# Fitting a minibinder to the sheet of a DUF4136 protein

An isoleucine projects from a beta strand of the target, a DUF4136 domain-containing protein from Gilvimarinus. The 63-residue starting binder meets it with both a helix, which lies across the sheet, and a strand, which pairs with the sheet's edge.

Target sequence: MGIIDKAGRAVGFVSALMLAACTTQTQPPYETHYTSSFISVAEPGFQLRQGDSFAWLGQPEIITDDSHNIAPETLTHLRSRFEQNMRSQGFDMAASANGADYLLSAAIILGTPISEQELVEKFDIAPSLTSGAEYDAGTLVMRVISPGGMRTQWRGAIEIFTDPQQTSSERQRRVDSAVDTFARHLQPK

Starting binder: QSFSSSSLSFYLFIRRFLSRYHGFPSKSVRLSIEGENSEEFLENLDDLLEEFGLDPDNVEILV

Predicted complex (target, then binder):
Amino acid sequence: MGIIDKAGRAVGFVSALMLAACTTQTQPPYETHYTSSFISVAEPGFQLRQGDSFAWLGQPEIITDDSHNIAPETLTHLRSRFEQNMRSQGFDMAASANGADYLLSAAIILGTPISEQELVEKFDIAPSLTSGAEYDAGTLVMRVISPGGMRTQWRGAIEIFTDPQQTSSERQRRVDSAVDTFARHLQPK
Amino acid sequence: QSFSSSSLSFYLFIRRFLSRYHGFPSKSVRLSIEGENSEEFLENLDDLLEEFGLDPDNVEILV
């Protein structure tokens, strides 16, 4: 009675479920943080020290040439996560620009939206070749500025949206990874 | 010697970034990159830096 051998094979069990489990890897593996392209340029004398203070020069923005919108919560989260990383690295995140050692600016640029003049005016990035035509391609840009004379000391860029079919949660993870990458390249000496 | 499609994509991203760059008067700025570091890519990067007037001897590559 009650030969449990039959129960052990229940539910198509097993092979089908195990096959499904083996195939539950639903995300492409190559969309990890190592697929993102990052570059930064710093002035030769730019060096950060423990206790240096940073303040935002305005809020992080989204710059786009179409109706691609990122929720405002994404920018607030980006700011909060970057500040957390910087504090853990030994910096002070000041509430106002008054008296801060450095100022920060950041933007997410979507598509081929932005005039070269706007790039120069907002991010001190030179006029350049027109970008490729991939919509939903996105770049996070950031710069560190000396308040005296408003001189850019460091600027960086990272690709964050390279697949137009990314989900909202995947885009959020790409933003988080990009923020972590920027902070990693702003270590104190 | 072959230039993979991922290396080409990263090269073109760096080229776009550099073509938008100005305001640093020095040819000896510090560059940091992540995403690709094959030897073929790095050799082509030196040529790209020279094309934009940057000094490859002052390139610092972080991985």

All structures and binding effects described here are computed, and none is measured. Each candidate makes several replacements in the baseline, the best design so far, which changes only when a candidate improves on it. Residues belong to the binder unless marked as the target's.

## The helix face and the neighboring strand

The first candidate combines Tyr21Phe and Glu34His. Tyr21, on the helix, rests against target Val41 and Arg155. Glu34, on the strand, pairs backbones with target Phe38 and packs against it, while forming a salt bridge to target Arg184 and a hydrogen bond to target His185. Carrying both replacements, the binder is predicted to bind worse than the baseline. No reliable pose emerges. Losing the charge opposite the arginine is a plausible cause, though the missing tyrosine hydroxyl may contribute.

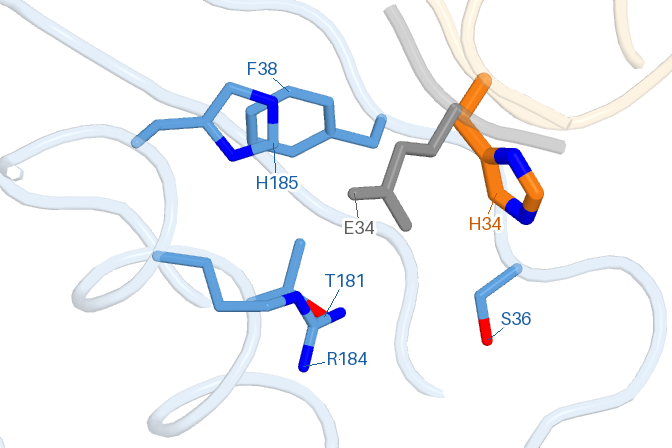
Glu34His is shown near target Phe38, Arg184 and His185, with the old side chain gray, the new one orange and target residues blue. In every panel, a dashed line is a polar contact in that particular model; the text counts only contacts that most of the models share.

Phe17Ala and Phe24Gln both alter the helix. Phe17 covers target Ile39, Val41, Arg155 and Ala157, while Phe24 meets target Val41, Glu43, Thr152, Gln153 and Arg155. The pair yields a binder expected to grip less firmly than the baseline. In a shifted pose, Ala17 reaches only target Val41, Gln24 has no lasting contact, and Arg20 approaches the like charge of target Arg155. Reduced nonpolar coverage of the sheet probably contributes.

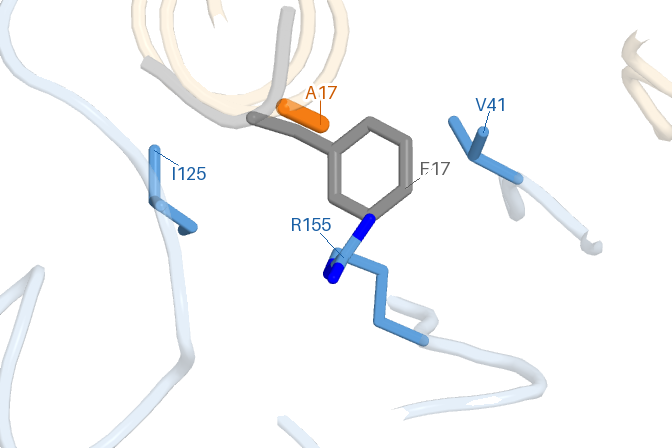
Phe17Ala appears near target Val41, Ile125 and Arg155, with the old binder overlaid on the new pose.

Phe24Asn exchanges the ring over target Val41 for an amide, and Glu34Leu changes the partner of target Arg184 and His185. Relative to the baseline, they weaken the predicted association. The binder's placement is uncertain, but leucine cannot supply glutamate's salt bridge or side-chain hydrogen bond, which may explain part of the loss.

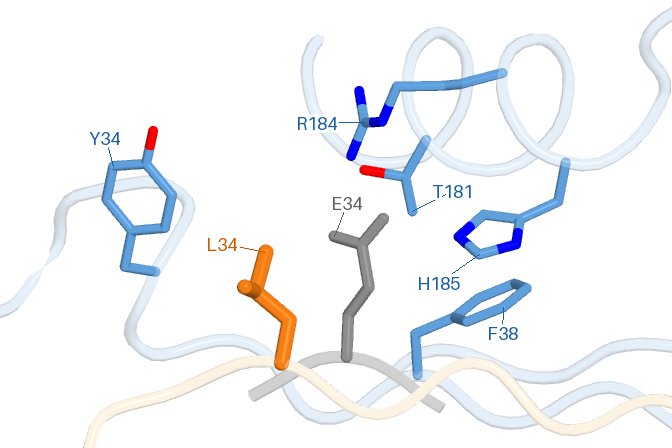
Glu34Leu is overlaid on the earlier pose beside target Phe38, Arg184 and His185.

Next come Phe10Leu, Leu18Gln and Arg30Met. On the helix, Phe10 touches target Ser37 and Leu18 has no persistent target partner. On the strand, Arg30 pairs with and packs against target Ala42, and hydrogen-bonds to the backbone of target Phe46. The computed verdict is binding far weaker than the baseline's. Without a dependable pose the cause stays open, although a polar glutamine could disturb the helix's nonpolar face.

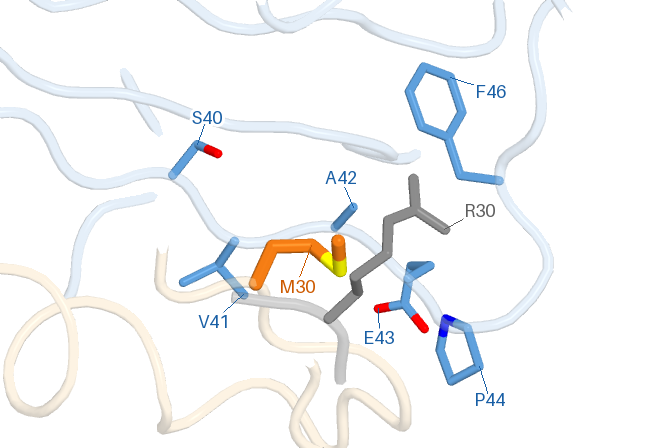
Arg30Met is overlaid on the earlier pose near target Ala42, Pro44 and Phe46.

Arg16Leu, Phe17Leu and Ile33Asp span helix and strand. Arg16 grazes target Ser131 and Gly132, while Phe17 and Ile33 both lean on target Ile39. The replacements render the binder much less potent than the baseline in predicted binding. Its position cannot be assigned confidently. Aspartate is a reasonable suspect, because burying a charge against isoleucine strips away water without offering a polar partner.

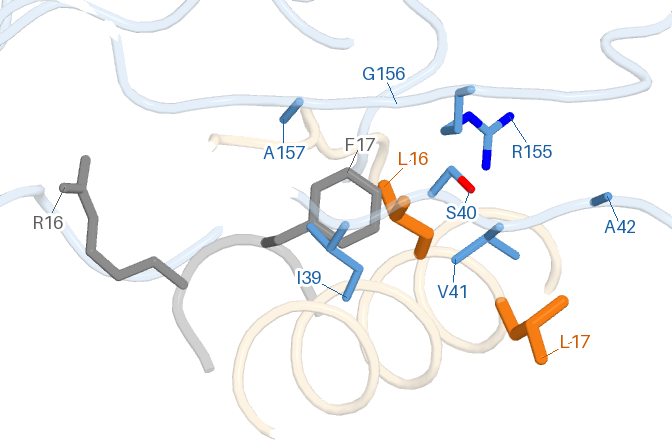
Phe17Leu and Arg16Leu are overlaid on the earlier pose with target Ile39, Val41, Arg155 and Ala157.

Phe13Lys, Arg16Asp and Phe24Tyr all fall on the helix. Phe13 spreads over target Ser37, Phe38, Ala157, Ile158 and Glu159, Arg16 is peripheral, and Phe24 covers the area around target Val41. The prediction for this candidate is impaired binding compared with the baseline. No trustworthy pose results, but a flexible, charged lysine is probably a poor substitute for a broad ring.

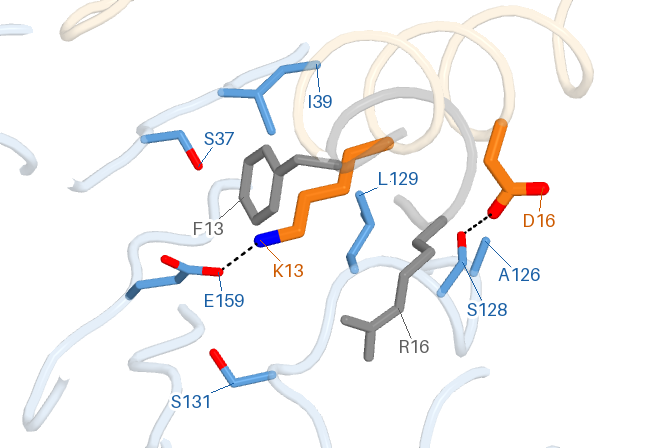
Phe13Lys and Arg16Asp are shown with target Ser37, Ile39, Ser131 and Glu159.

Phe17Tyr and Ile33Glu revisit the helix and strand positions that converge on target Ile39. With these replacements, the binder is expected to bind far worse than the baseline. The complex is again poorly defined. Both add polar groups at a nonpolar patch, so either could carry a burial cost.

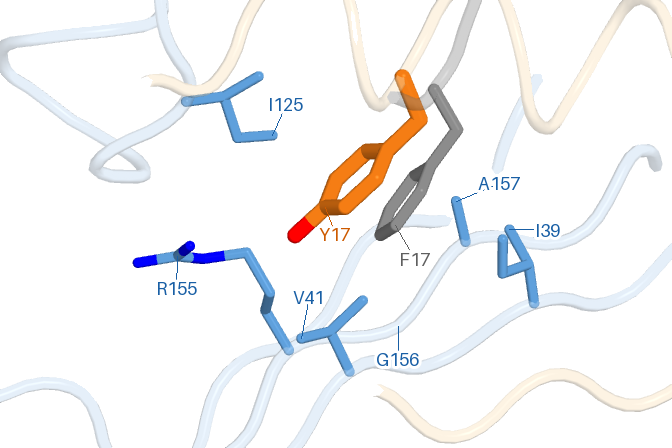
Phe17Tyr is overlaid on the earlier pose among target Ile39, Val41, Arg155 and Ala157.

Phe10Tyr and Phe13His change neighboring helix rings that share target Ser37, with Phe13 extending across to target Ala157. They yield a binder modelled to hold less firmly than the baseline. The new contacts are unresolved. Since both positions remain aromatic, a ring alone seems insufficient, and histidine's smaller, more polar surface may suit the sheet poorly.

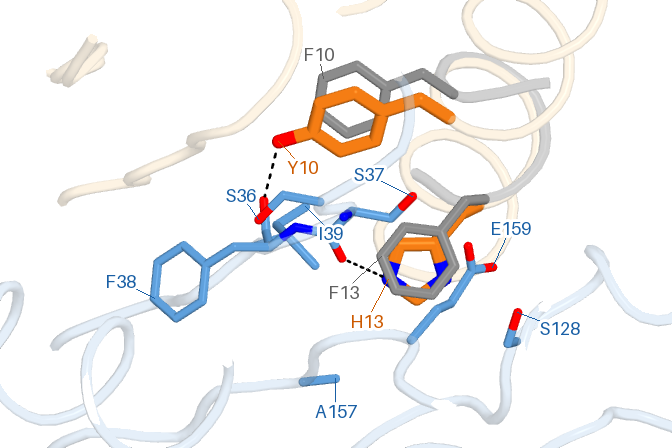
Phe13His and Phe10Tyr appear with target Ser37, Phe38, Ala157 and Glu159.

## The middle of the strand and the helix ends

Phe10Glu replaces the ring beside target Ser37, and Ser32Thr adds a methyl group where the strand pairs with target Ser40. Relative to the baseline, the predicted association is greatly strengthened, and both replacements are carried forward. The binder shifts, leaving Glu10 just brushing target Ser37 while Thr32 keeps the backbone pairing. Some contacts disappear, including Leu31 against target Ile39, so the contacts do not explain the gain. Threonine's preference for strands and glutamate's tolerance of water are possible reasons, but their effects cannot be separated.

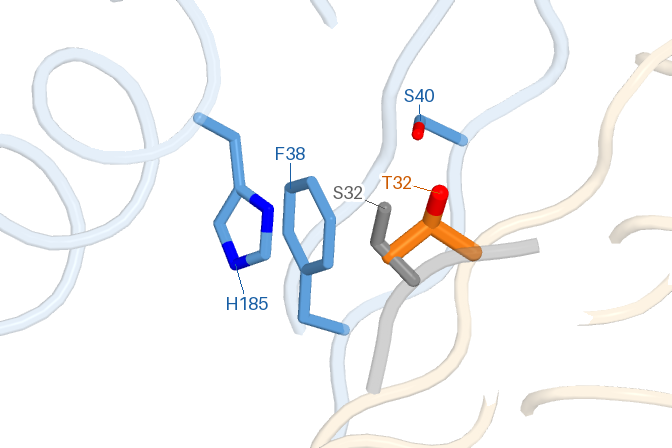
Ser32Thr is shown beside target Phe38, Ser40 and His185.

Ile14Val and Leu31Val shorten two side chains. In this baseline, Ile14 on the helix touches target Ile39, and Leu31 on the strand touches target Val41. The computed call is improved binding, making this candidate the baseline. Val14 retains its partner, and Val31 now meets target Ile39 instead. The smaller nonpolar groups may fit together more comfortably around that isoleucine.

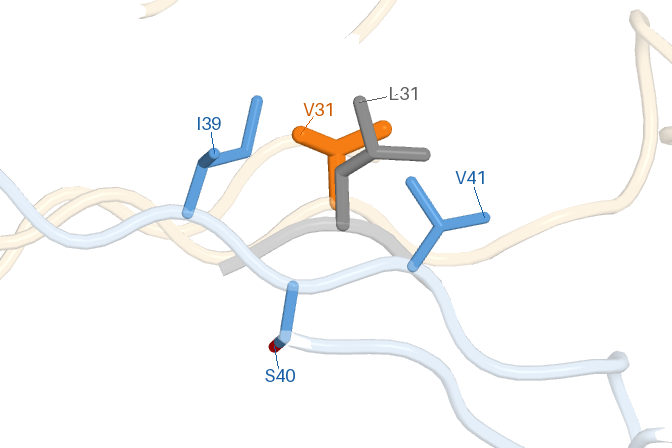
Leu31Val appears beside target Ile39, Ser40 and Val41, with the old binder overlaid on the new pose.

Glu10Phe restores the original ring, alongside Tyr21Leu and Thr32Glu. Glu10 skims target Ser37, Tyr21 lies against target Arg155, and Thr32 pairs with target Ser40. Together they render the binder far less potent in predicted binding than the baseline. Yet Phe10 contacts target Ser37 and Phe38, Leu21 meets target Val41, and Glu32 keeps its pairing while adding a hydrogen bond to target His185. These added contacts do not account for the decline, which may reflect undoing the earlier Glu10 and Thr32 combination.

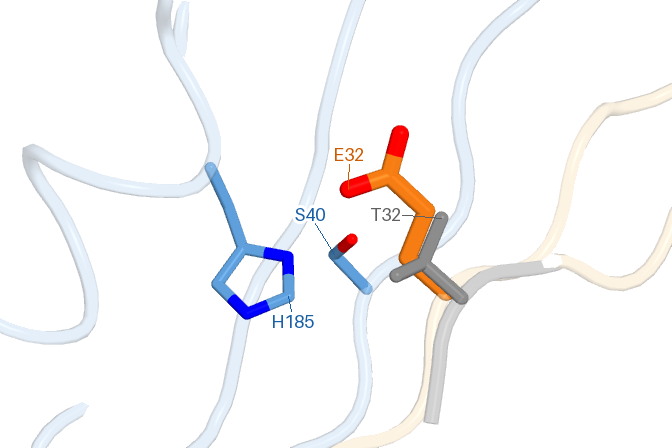
Thr32Glu is shown with target Ser40 and His185.

Phe24Arg changes a ring now resting on target Val41 and Arg155, while Val31Ile enlarges a side chain touching target Ile39. The prediction is essentially unaltered binding, so the baseline stays. In a shifted pose, Arg24 finds no stable partner, Ile31 retains target Ile39, and Arg30 and Leu62 gain packing against target Ala42 and His185, respectively. The ring at position 24 appears dispensable here, unless the other changes compensate.

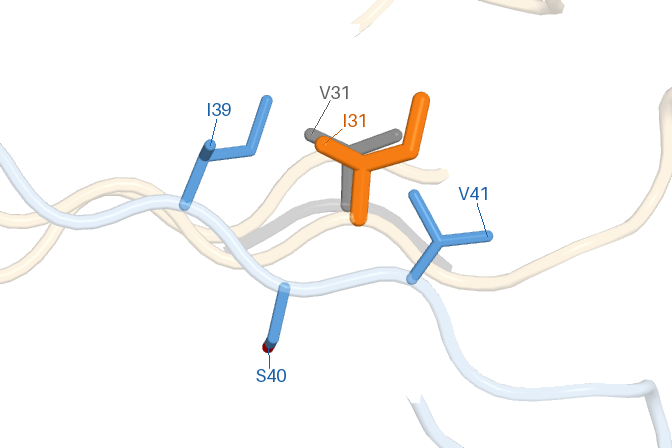
Val31Ile is shown beside target Ile39, Ser40 and Val41.

Phe24Ile, Val29Ile and Thr32Gln follow. Phe24 and the loop residue Val29 both contact target Val41, while Thr32 pairs with target Ser40. Carrying this set, the binder is predicted to bind worse than the baseline. The pose moves, Ile24 disengages, and Ile29 keeps its partner. Gln32 hydrogen-bonds to target His185 but loses the backbone pairing, possibly a poor trade. Like glutamate, glutamine also favors strands less than threonine does.

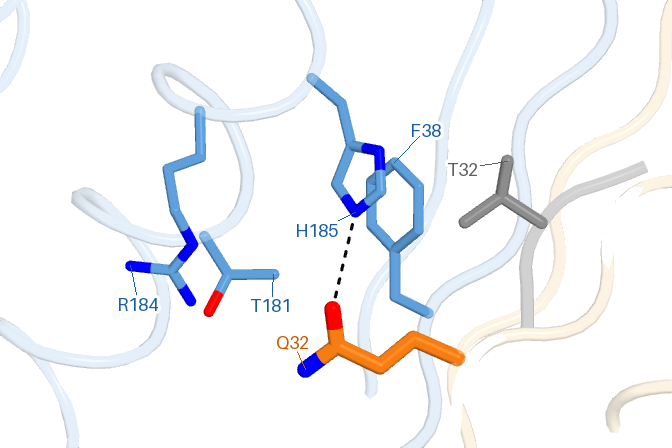
Thr32Gln appears near target Phe38, Arg184 and His185, with the old binder overlaid on the new pose.

Another candidate joins Phe13Lys, Phe24Trp and Arg30Tyr. Phe13 covers a patch including target Phe38, Ile39 and Ala157, Phe24 touches target Val41 and Arg155, and Arg30 pairs with target Ala42. The result is a binder expected to grip far less firmly than the baseline. As the pose shifts, Trp24 meets target Val41, Glu43 and Thr152, and Tyr30 preserves the pairing. Lys13 forms a salt bridge with target Glu159 but gives up the rest of the patch, suggesting that an ion pair cannot replace broad packing here.

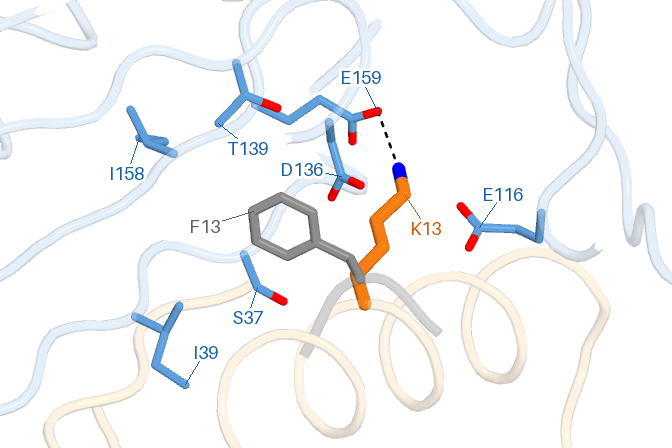
Phe13Lys is shown with target Ser37, Ile39, Ile158 and Glu159.

## The loops and the rim

Ser9Arg, Pro25Leu and Leu62Arg lie on the helix, the following loop and the second strand. Ser9 lightly touches target Glu159, Pro25 rests on target Glu43, and Leu62 grazes target His185. Relative to the baseline, they strengthen the modelled association, and all are kept. Arg9 lies against target Tyr34 and Tyr135, Leu25 takes over target Val41 from Phe24, and Arg62 both packs against and hydrogen-bonds to target His185. Arginine's reach and flat charged group probably suit these aromatic residues, though no single replacement can be credited.

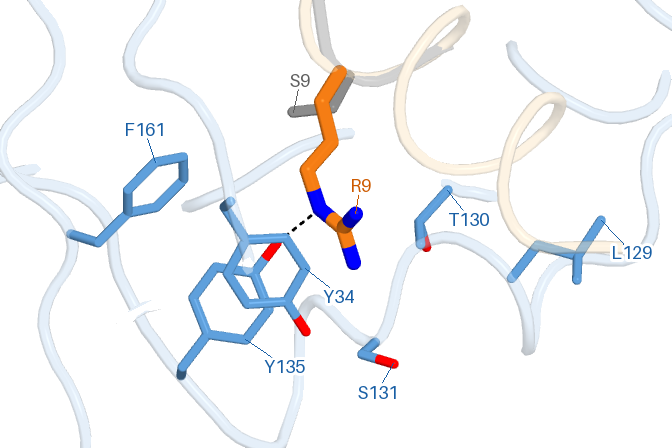
Ser9Arg appears near target Tyr34, Tyr135 and Phe161, with the old binder overlaid on the new pose.

Ser28Gly and Val29Gly alter the loop, where Ser28 brushes target Pro44 and Val29 contacts target Val41, Ala42 and Glu43. The computed verdict is weaker binding than the baseline's. Gly28 still grazes target Pro44, but Gly29 only skims target Ala42 and Pro44. Lost packing and a more flexible loop likely outweigh new helix contacts with target Ile125 and Ser128.

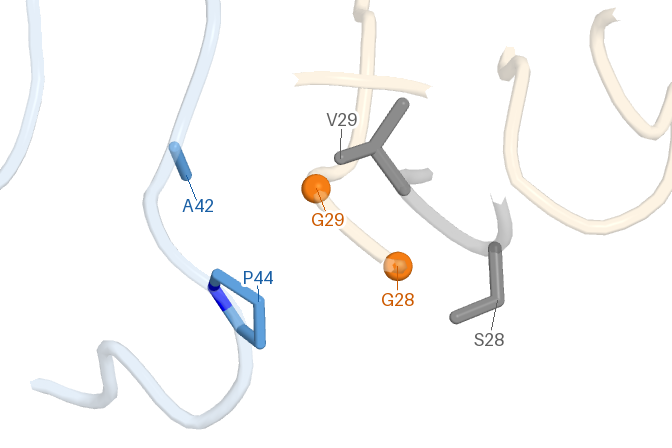
Val29Gly and Ser28Gly appear near target Ala42 and Pro44, with the old binder overlaid on the new pose.

Leu12Ala, Ser28Tyr and Glu34Arg come together. Leu12 on the helix has no regular target contact, Ser28 skims target Pro44, and Glu34 engages target Phe38, Arg184 and His185. They render the binder much less potent than the baseline in predicted binding. No convincing pose is found, but putting a positive charge opposite target Arg184 plausibly turns attraction into repulsion.

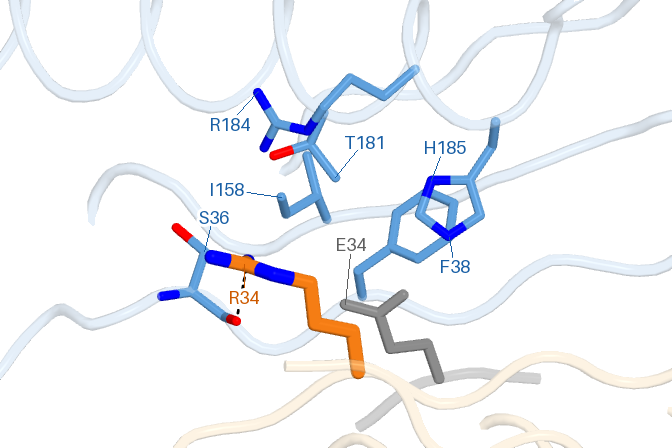
Glu34Arg is shown with target Phe38, Arg184 and His185.

## The whole interface

The best design carries Ser9Arg, Phe10Glu, Ile14Val, Pro25Leu, Leu31Val, Ser32Thr and Leu62Arg. It is predicted to bind far better than the start, with a confidently modelled interface.

Final binder: QSFSSSSLREYLFVRRFLSRYHGFLSKSVRVTIEGENSEEFLENLDDLLEEFGLDPDNVEIRV

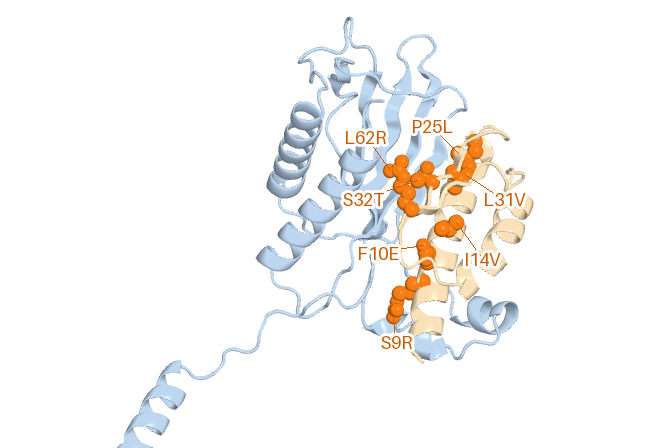
The final complex shows the target in pale blue and the binder in pale orange, with side chains that differ from the start as orange spheres.

Because replacements always come in groups, individual preferences remain inferences. The predictions favor a nonpolar cover over target Ile39, Val41 and Ala157, built from phenylalanines at binder positions 13 and 17 and aliphatic side chains at 14, 18, 25, 29, 31 and 33. Beside it, they favor backbone pairing through positions 30, 32 and 34, with threonine at 32 and glutamate at 34 facing target Arg184 and His185. At the rim, they favor glutamate at 10, tyrosine at 21 against target Arg155, and arginines at 9 and 62 reaching the target's aromatic rings.

The predictions argue against polar or charged groups at 13, 17 and 33, shrinking Phe17, stripping the loop to glycine, long polar side chains at 32, and losing the negative charge at 34. They give no reason to trade the nonpolar cover or the strand pairing for an extra hydrogen bond or salt bridge.